Interviewer: The target is a sporulation protein from Butyrivibrio, possibly just one domain of it, and the binder is a nanobody, numbered sequentially along its chain.

Target: MKEFSPIITIHGNKELYIENFKKIYELRNELVKIMTDESIVNIKGNNLYVEYMNDSDIKIIGNLSEVKLSEV

Starting binder: EVQLLESGGGLVQAGDSLRLSCAASGRTISDFNMGWFRQAPGKEREFVAAILAIGDIPYYADSVKGRFTISRDNAKNTVYLQMNSLKPEDTAIYYCAANRDIYAVRLSRPSAYDYWGQGTQVTVSS

In silico complex, binder last:
Amino acid sequence: MKEFSPIITIHGNKELYIENFKKIYELRNELVKIMTDESIVNIKGNNLYVEYMNDSDIKIIGNLSEVKLSEV
Amino acid sequence: EVQLLESGGGLVQAGDSLRLSCAASGRTISDFNMGWFRQAPGKEREFVAAILAIGDIPYYADSVKGRFTISRDNAKNTVYLQMNSLKPEDTAIYYCAANRDIYAVRLSRPSAYDYWGQGTQVTVSS
């Protein structure tokens, strides 16, 4: 059991920040898929890219059109 | 299985630049997350930089951010570490490593890596 829940922060429709993510499944300009302990975060849009990341945190910027949480 | 061979180490002066190469054989490096680590005498092995297979996203230890750049050249099956503004504190044996789980992201941990090179010595004199 992980001690830290994922935190998803969305700023307008331009920035999405995930704390405590686990894996990157997809990273395309139109589609990003990030696994957390609680869900897969499915991010659709255009011009999506990683502004920064480390072992546990990732920031996606671009034009966000949809954010969907699906089961792991 | 992949074999990794580092090169490009040597003796330089503080402020100099140096580029390390990690040539891979047996498998293509596009199948792996790749990392650089270093170990100074009497110290634990320390994370330097990693580059993800997915998206070619680099990230760095705080101590080298802004000075070092990791990159890969899939055509040459080689990973590079460009080291600028070298300091005596950068003196170490530098190791290349490969992680076969391309979805994994905790790449600052040596335990994440399945394959290791033999290392190349970098010595930075003041």

Where do they meet?

Designer: At target strand residues K22 to L27, V50 and M53, and loop residues F21, N54 and D55, which face the binder's CDR2 and CDR3. Every structure and outcome here is computed, and nothing is measured.

Interviewer: Binder R106 lies against target D55 and near the like-charged K22, while S108 hydrogen-bonds to D55 through backbone and side chain. What would you expect from R106K/S108H?

Designer: Expect much weaker binding, with no reliable predicted pose. Disturbing the bonds to D55 may be responsible, but the replacements can't be separated here.

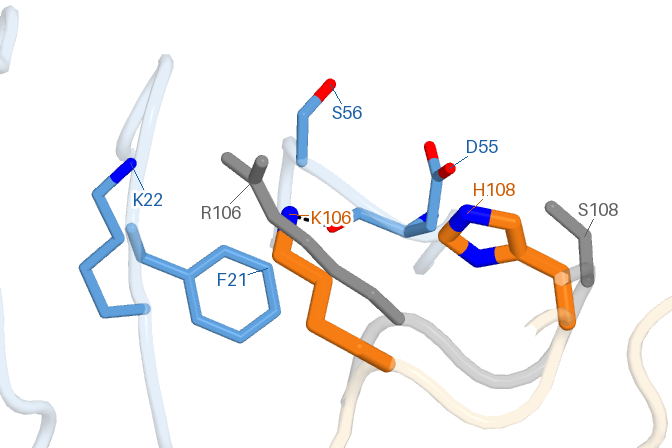
R106K/S108H near target F21, K22, D55 and S56, with old side chains gray, new ones orange and target residues blue. These views use one predicted model apiece and draw its polar contacts as dashes; the text goes by what most predictions agree on, which may be fewer bonds.

Interviewer: Binder L52 rests on target M53, and R100 has no lasting contact. What happens with L52F/R100G?

Designer: Predicted binding gets far weaker, and the model can't place the binder confidently. The ring may crowd M53, or glycine may loosen CDR3.

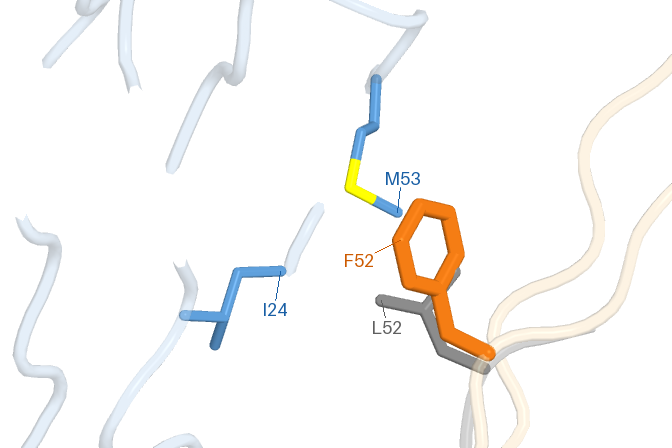
L52F beside target I24 and M53.

Interviewer: Binder G55 grazes target L27, and R106 sits by target K22 and D55. Does G55R/R106Y enhance affinity over the parent sequence?

Designer: No, predicted affinity is greatly diminished, with no dependable pose. Tyrosine removes a like charge, but any benefit could be outweighed by bulk at either position.

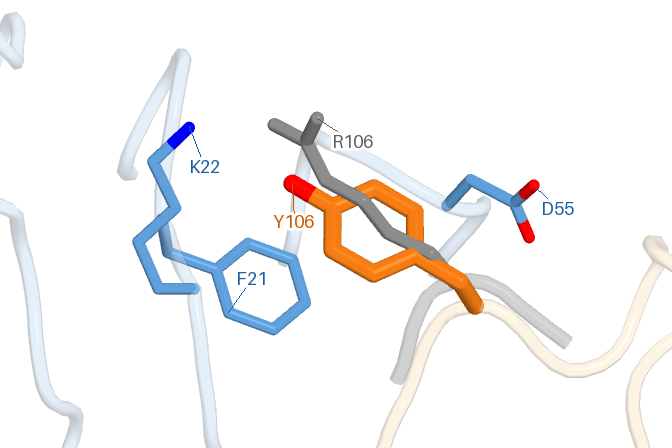
R106Y near target F21, K22 and D55.

Interviewer: Binder A104 makes no steady contact. Does A104S strengthen the hold?

Designer: No, modelled binding stays roughly where it was. Serine finds no partner either, and R106's lost packing against target D55 seems to matter little. The starting design remains the parent sequence.

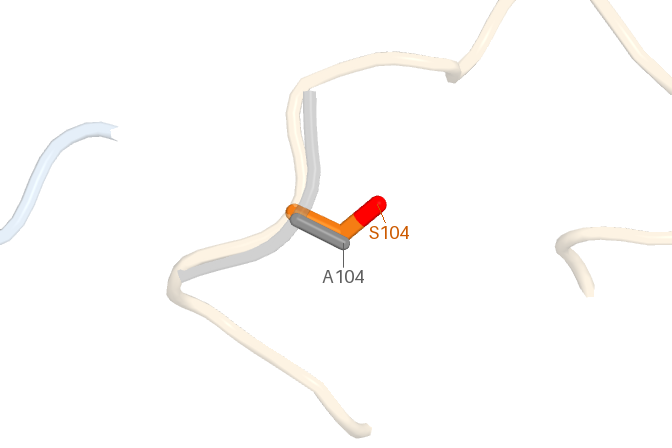
A104S, with no target residue close enough to draw.

Interviewer: Back to binder L52, against target M53. Would L52F alone bind better or worse?

Designer: Far worse, in the prediction, and again without a trustworthy pose. This replacement suffices for the loss, probably because a rigid ring doesn't fit where leucine does.

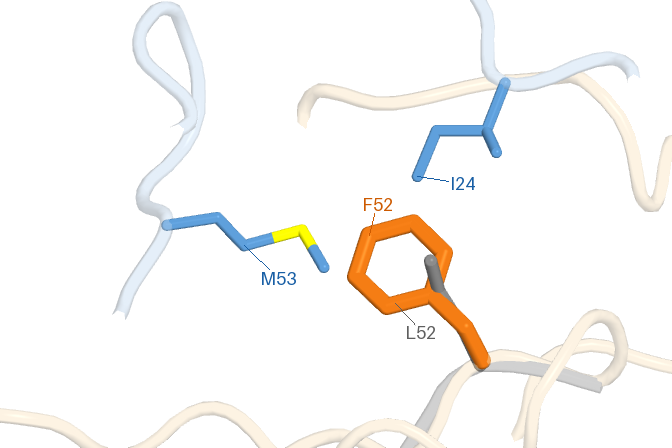
L52F on its own, near target I24 and M53.

Interviewer: Binder I29 in CDR1 and D56 in CDR2 both lack steady contacts. Does I29V/D56N make it bind better?

Designer: Yes, predicted binding goes up, and this candidate becomes the parent sequence. Neither new residue engages the target, so contacts don't explain the gain, and neither can take the credit alone.

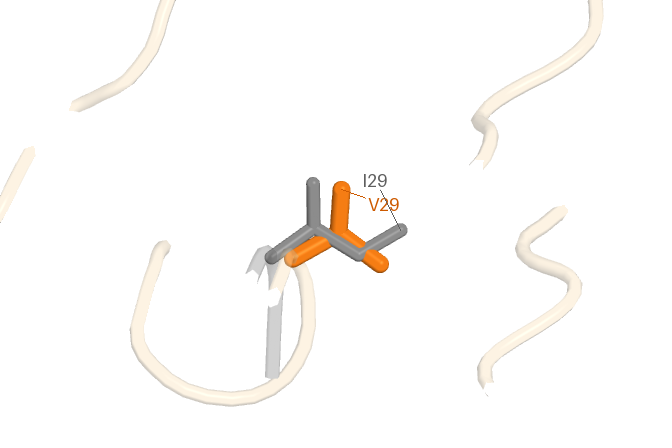
I29V, with no target residue in drawing range.

Interviewer: What would you expect from R100L, where the binder's arginine has no regular partner on the target?

Designer: Expect weaker binding, likely. Leucine makes no steady contact either. Arginine might support CDR3's shape, but the interface offers no explanation.

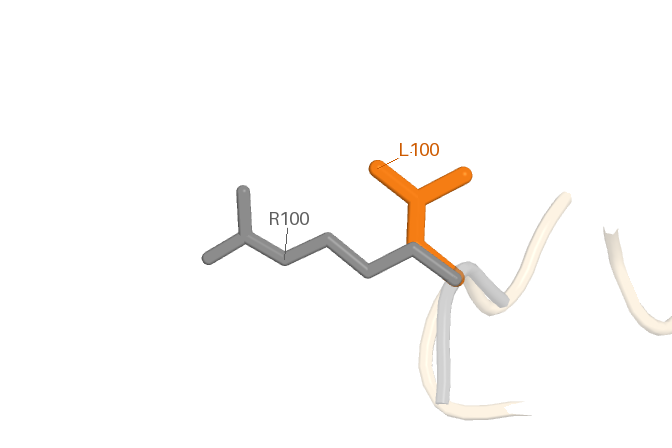
R100L, with no target residue near enough to show.

Interviewer: Its neighbour N99 also stays off the target. What happens if we go with N99A?

Designer: Predicted binding improves, so the parent sequence takes on A99. Alanine makes no lasting contact; perhaps a small, nonpolar side chain suits the base of CDR3.

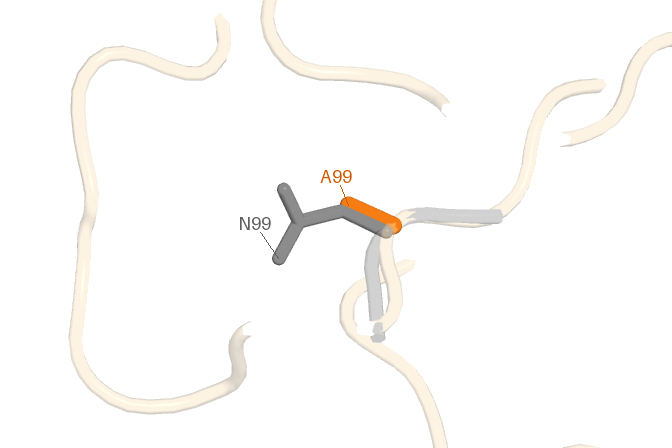
N99A, with no target residue close enough to appear.

Interviewer: Binder G55 only brushes target L27. Does G55W show enhanced affinity?

Designer: No, computed affinity is sharply diminished, and no convincing pose emerges. Glycine takes little room and permits unusual backbone angles, and CDR2 may need either property here.

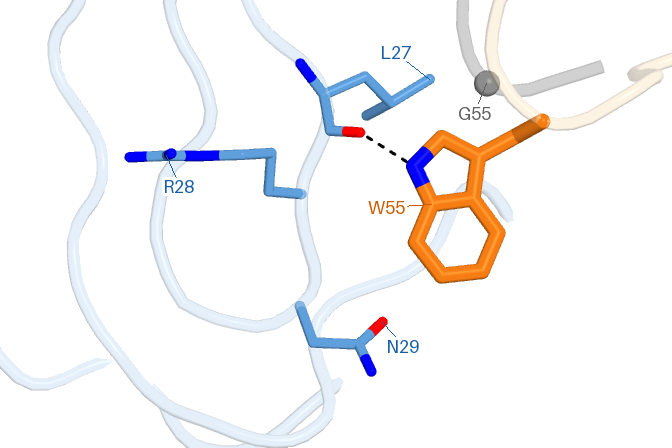
G55W near target L27, R28 and N29.

Interviewer: Binder Y59 lies on target M53 and N54 and hydrogen-bonds to D55. Does Y59H strengthen binding?

Designer: No, predicted binding gets much weaker. Histidine touches N54 and D55 but loses M53 and the hydrogen bond, probably because it lacks tyrosine's reach. Binder I57 gains contact with target L27, and V105 with M53, evidently without compensating.

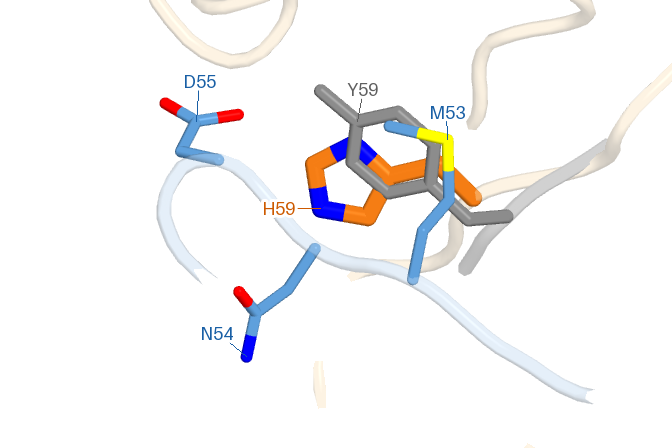
Y59H beside target M53, N54 and D55.

Interviewer: Binder A99 has no steady target contact. Would A99D bind better or worse?

Designer: Worse than the parent sequence, by prediction. Aspartate stays off the target too, although V105 gains a backbone hydrogen bond with target K22. With alanine favored over both asparagine and aspartate, this spot may disfavor larger, polar groups.

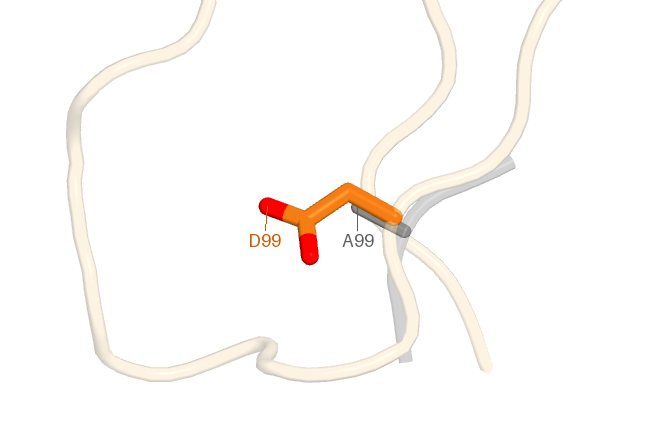
A99D, with no target residue within drawing distance.

Interviewer: Binder V105 nestles against target F21 and I24. Does V105F improve binding?

Designer: No, it's predicted to bind far worse. Phenylalanine keeps F21 but trades I24 for K23 and D55. The ring seems too large for valine's hydrophobic niche and ends up against charged residues.

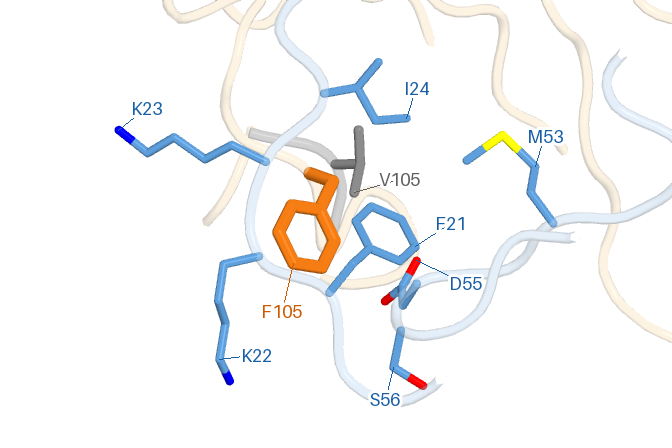
V105F among target F21, K22, K23, I24, M53, D55 and S56.

Interviewer: Binder Y103 leans on target K23 and Y25 and pairs backbone to backbone with I24. What would you expect from Y103N?

Designer: Expect roughly unchanged binding, so the parent sequence stands. Asparagine keeps those contacts and adds a side-chain hydrogen bond to I24's backbone. Main-chain pairing may matter more here than the ring, or the new bond may offset its loss.

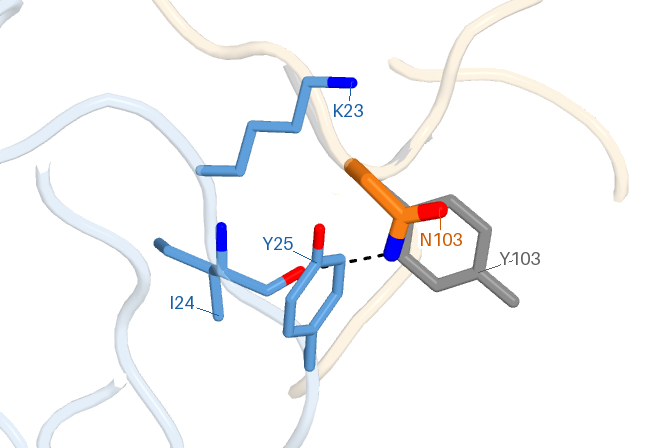
Y103N alongside target K23, I24 and Y25.

Interviewer: Binder L107 and S108 both bond to target D55 through their backbones, and serine adds its hydroxyl. What happens with L107F/S108G?

Designer: Modelled binding gets far weaker, and the binder's placement becomes uncertain. Glycine removes the hydroxyl and phenylalanine adds bulk; either could unsettle the grip on D55.

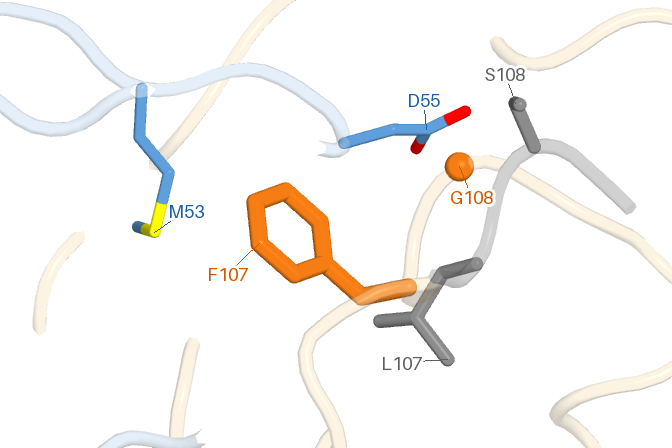
L107F/S108G near target M53 and D55.

Interviewer: Binder I54 now covers target I24, E26 and L27, with G55 skimming L27. Does I54M/G55T enhance affinity?

Designer: No, predicted affinity drops steeply, with no credible pose. Every candidate replacing G55 so far fares badly, though exchanging branched isoleucine for flexible methionine could also contribute.

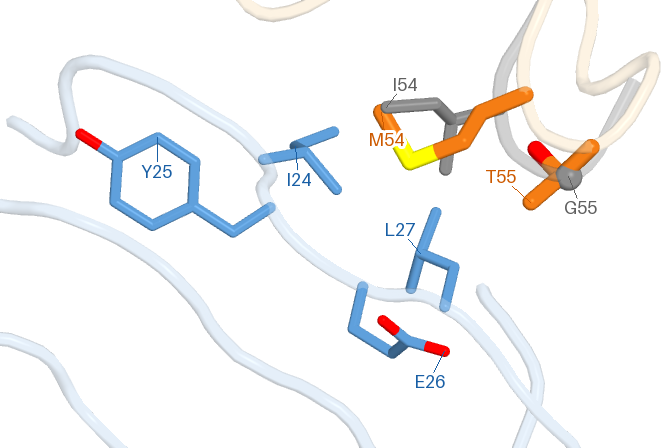
I54M/G55T near target I24, Y25, E26 and L27.

Interviewer: Binder I57 sits on target V50 and M53. Does I57V strengthen the hold?

Designer: Yes, it strengthens predicted binding and joins the parent sequence. Valine keeps both contacts, and I54 now reaches target Y25. Trimming a carbon may let CDR2 settle more snugly against the strands.

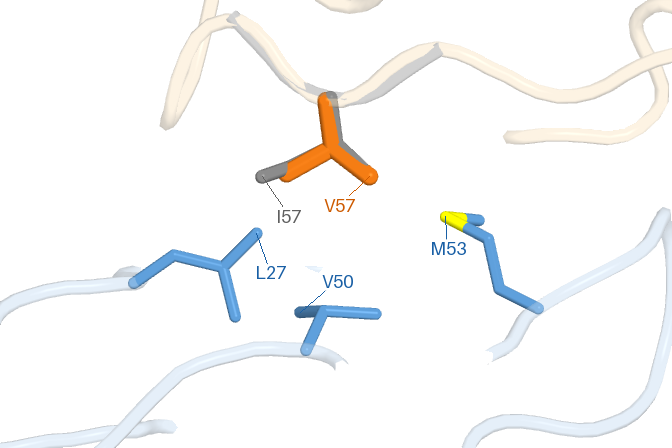
I57V beside target L27, V50 and M53.

Interviewer: Binder S108 still holds target D55 by backbone and hydroxyl. Would S108H alone bind better or worse?

Designer: Far worse, the model says. Histidine scarcely reaches D55, L107 loses its backbone bond there, and Y59 comes off target M53. The ring seems to push the neighbouring contacts apart.

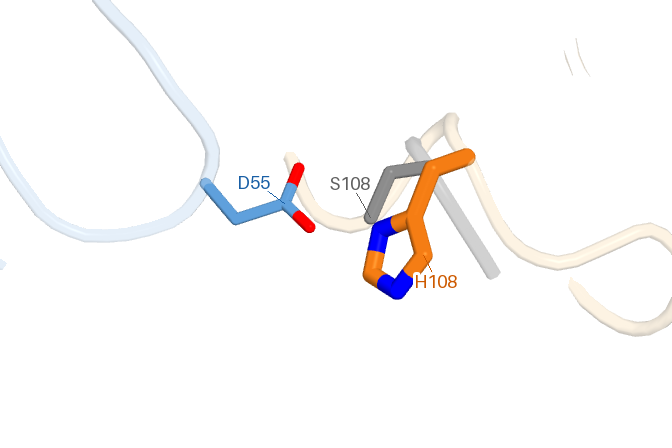
S108H near target D55.

Interviewer: And does S108Q, replacing that same D55-bonded serine, help binding?

Designer: No, it's predicted to bind worse, though the loss is milder than with histidine. Glutamine keeps the backbone bond and lies against D55, but its side chain makes no hydrogen bond there, probably being too long.

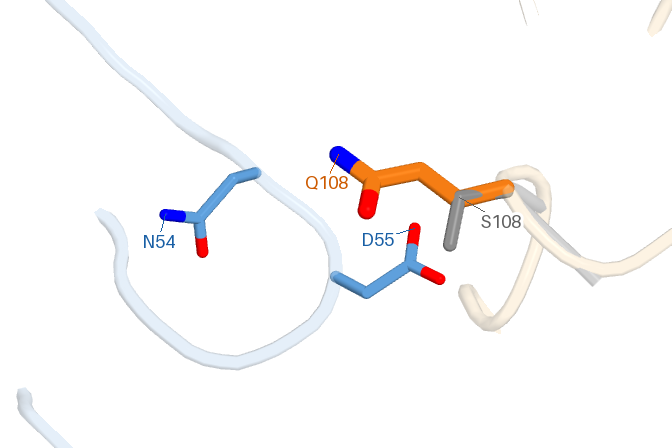
S108Q beside target N54 and D55.

Interviewer: What would you expect from S108K, swapping the hydroxyl that bonds target D55 for a positive charge?

Designer: Expect much weaker binding. Lysine keeps the backbone bond and rests on D55 without forming a salt bridge, while V105 picks up target M53. Short hydrogen-bonding geometry apparently counts for more than opposite charge.

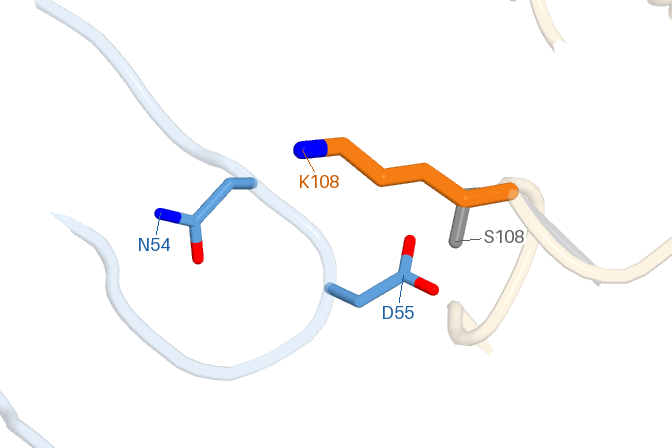
S108K beside target N54 and D55.

Interviewer: Which design comes out best overall?

Designer: The one carrying I29V/D56N/I57V/N99A. It's predicted to bind far better than the start, with moderate confidence in the interface. Of its replacements, only V57 steadily touches the target.

Final binder: EVQLLESGGGLVQAGDSLRLSCAASGRTVSDFNMGWFRQAPGKEREFVAAILAIGNVPYYADSVKGRFTISRDNAKNTVYLQMNSLKPEDTAIYYCAAARDIYAVRLSRPSAYDYWGQGTQVTVSS

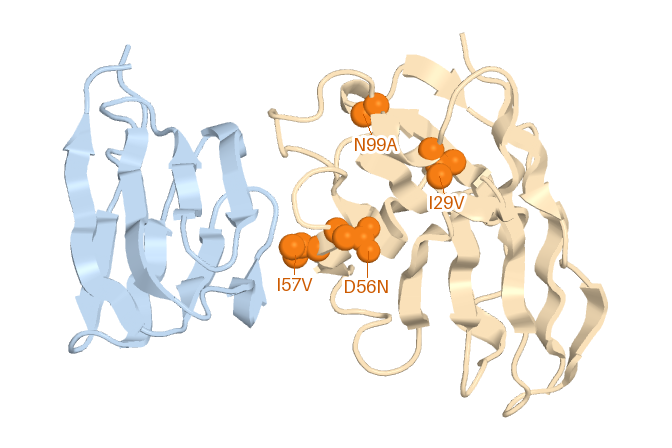
The final complex, with the target pale blue, the binder pale orange and side chains that differ from the start as orange spheres.

Interviewer: So what does this target want from a binder?

Designer: The predictions favor compact aliphatic side chains on its hydrophobic surface: binder L52 on M53, V57 on V50 and M53, V105 on F21 and I24, and I54, never varied alone, along I24 to L27. Target D55 is best met by Y59's long reach, S108's short hydroxyl and the backbones of L107 and S108. Binder position 103 pairs with target I24's backbone and accepts tyrosine or asparagine.

Around those contacts, the predictions favor keeping binder G55 and R100, with alanine at 99 and the V29/N56 pair. They argue against aromatic rings at 52, 55 and 105, histidine at 59, aspartate at 99 and side chains longer than serine at 108.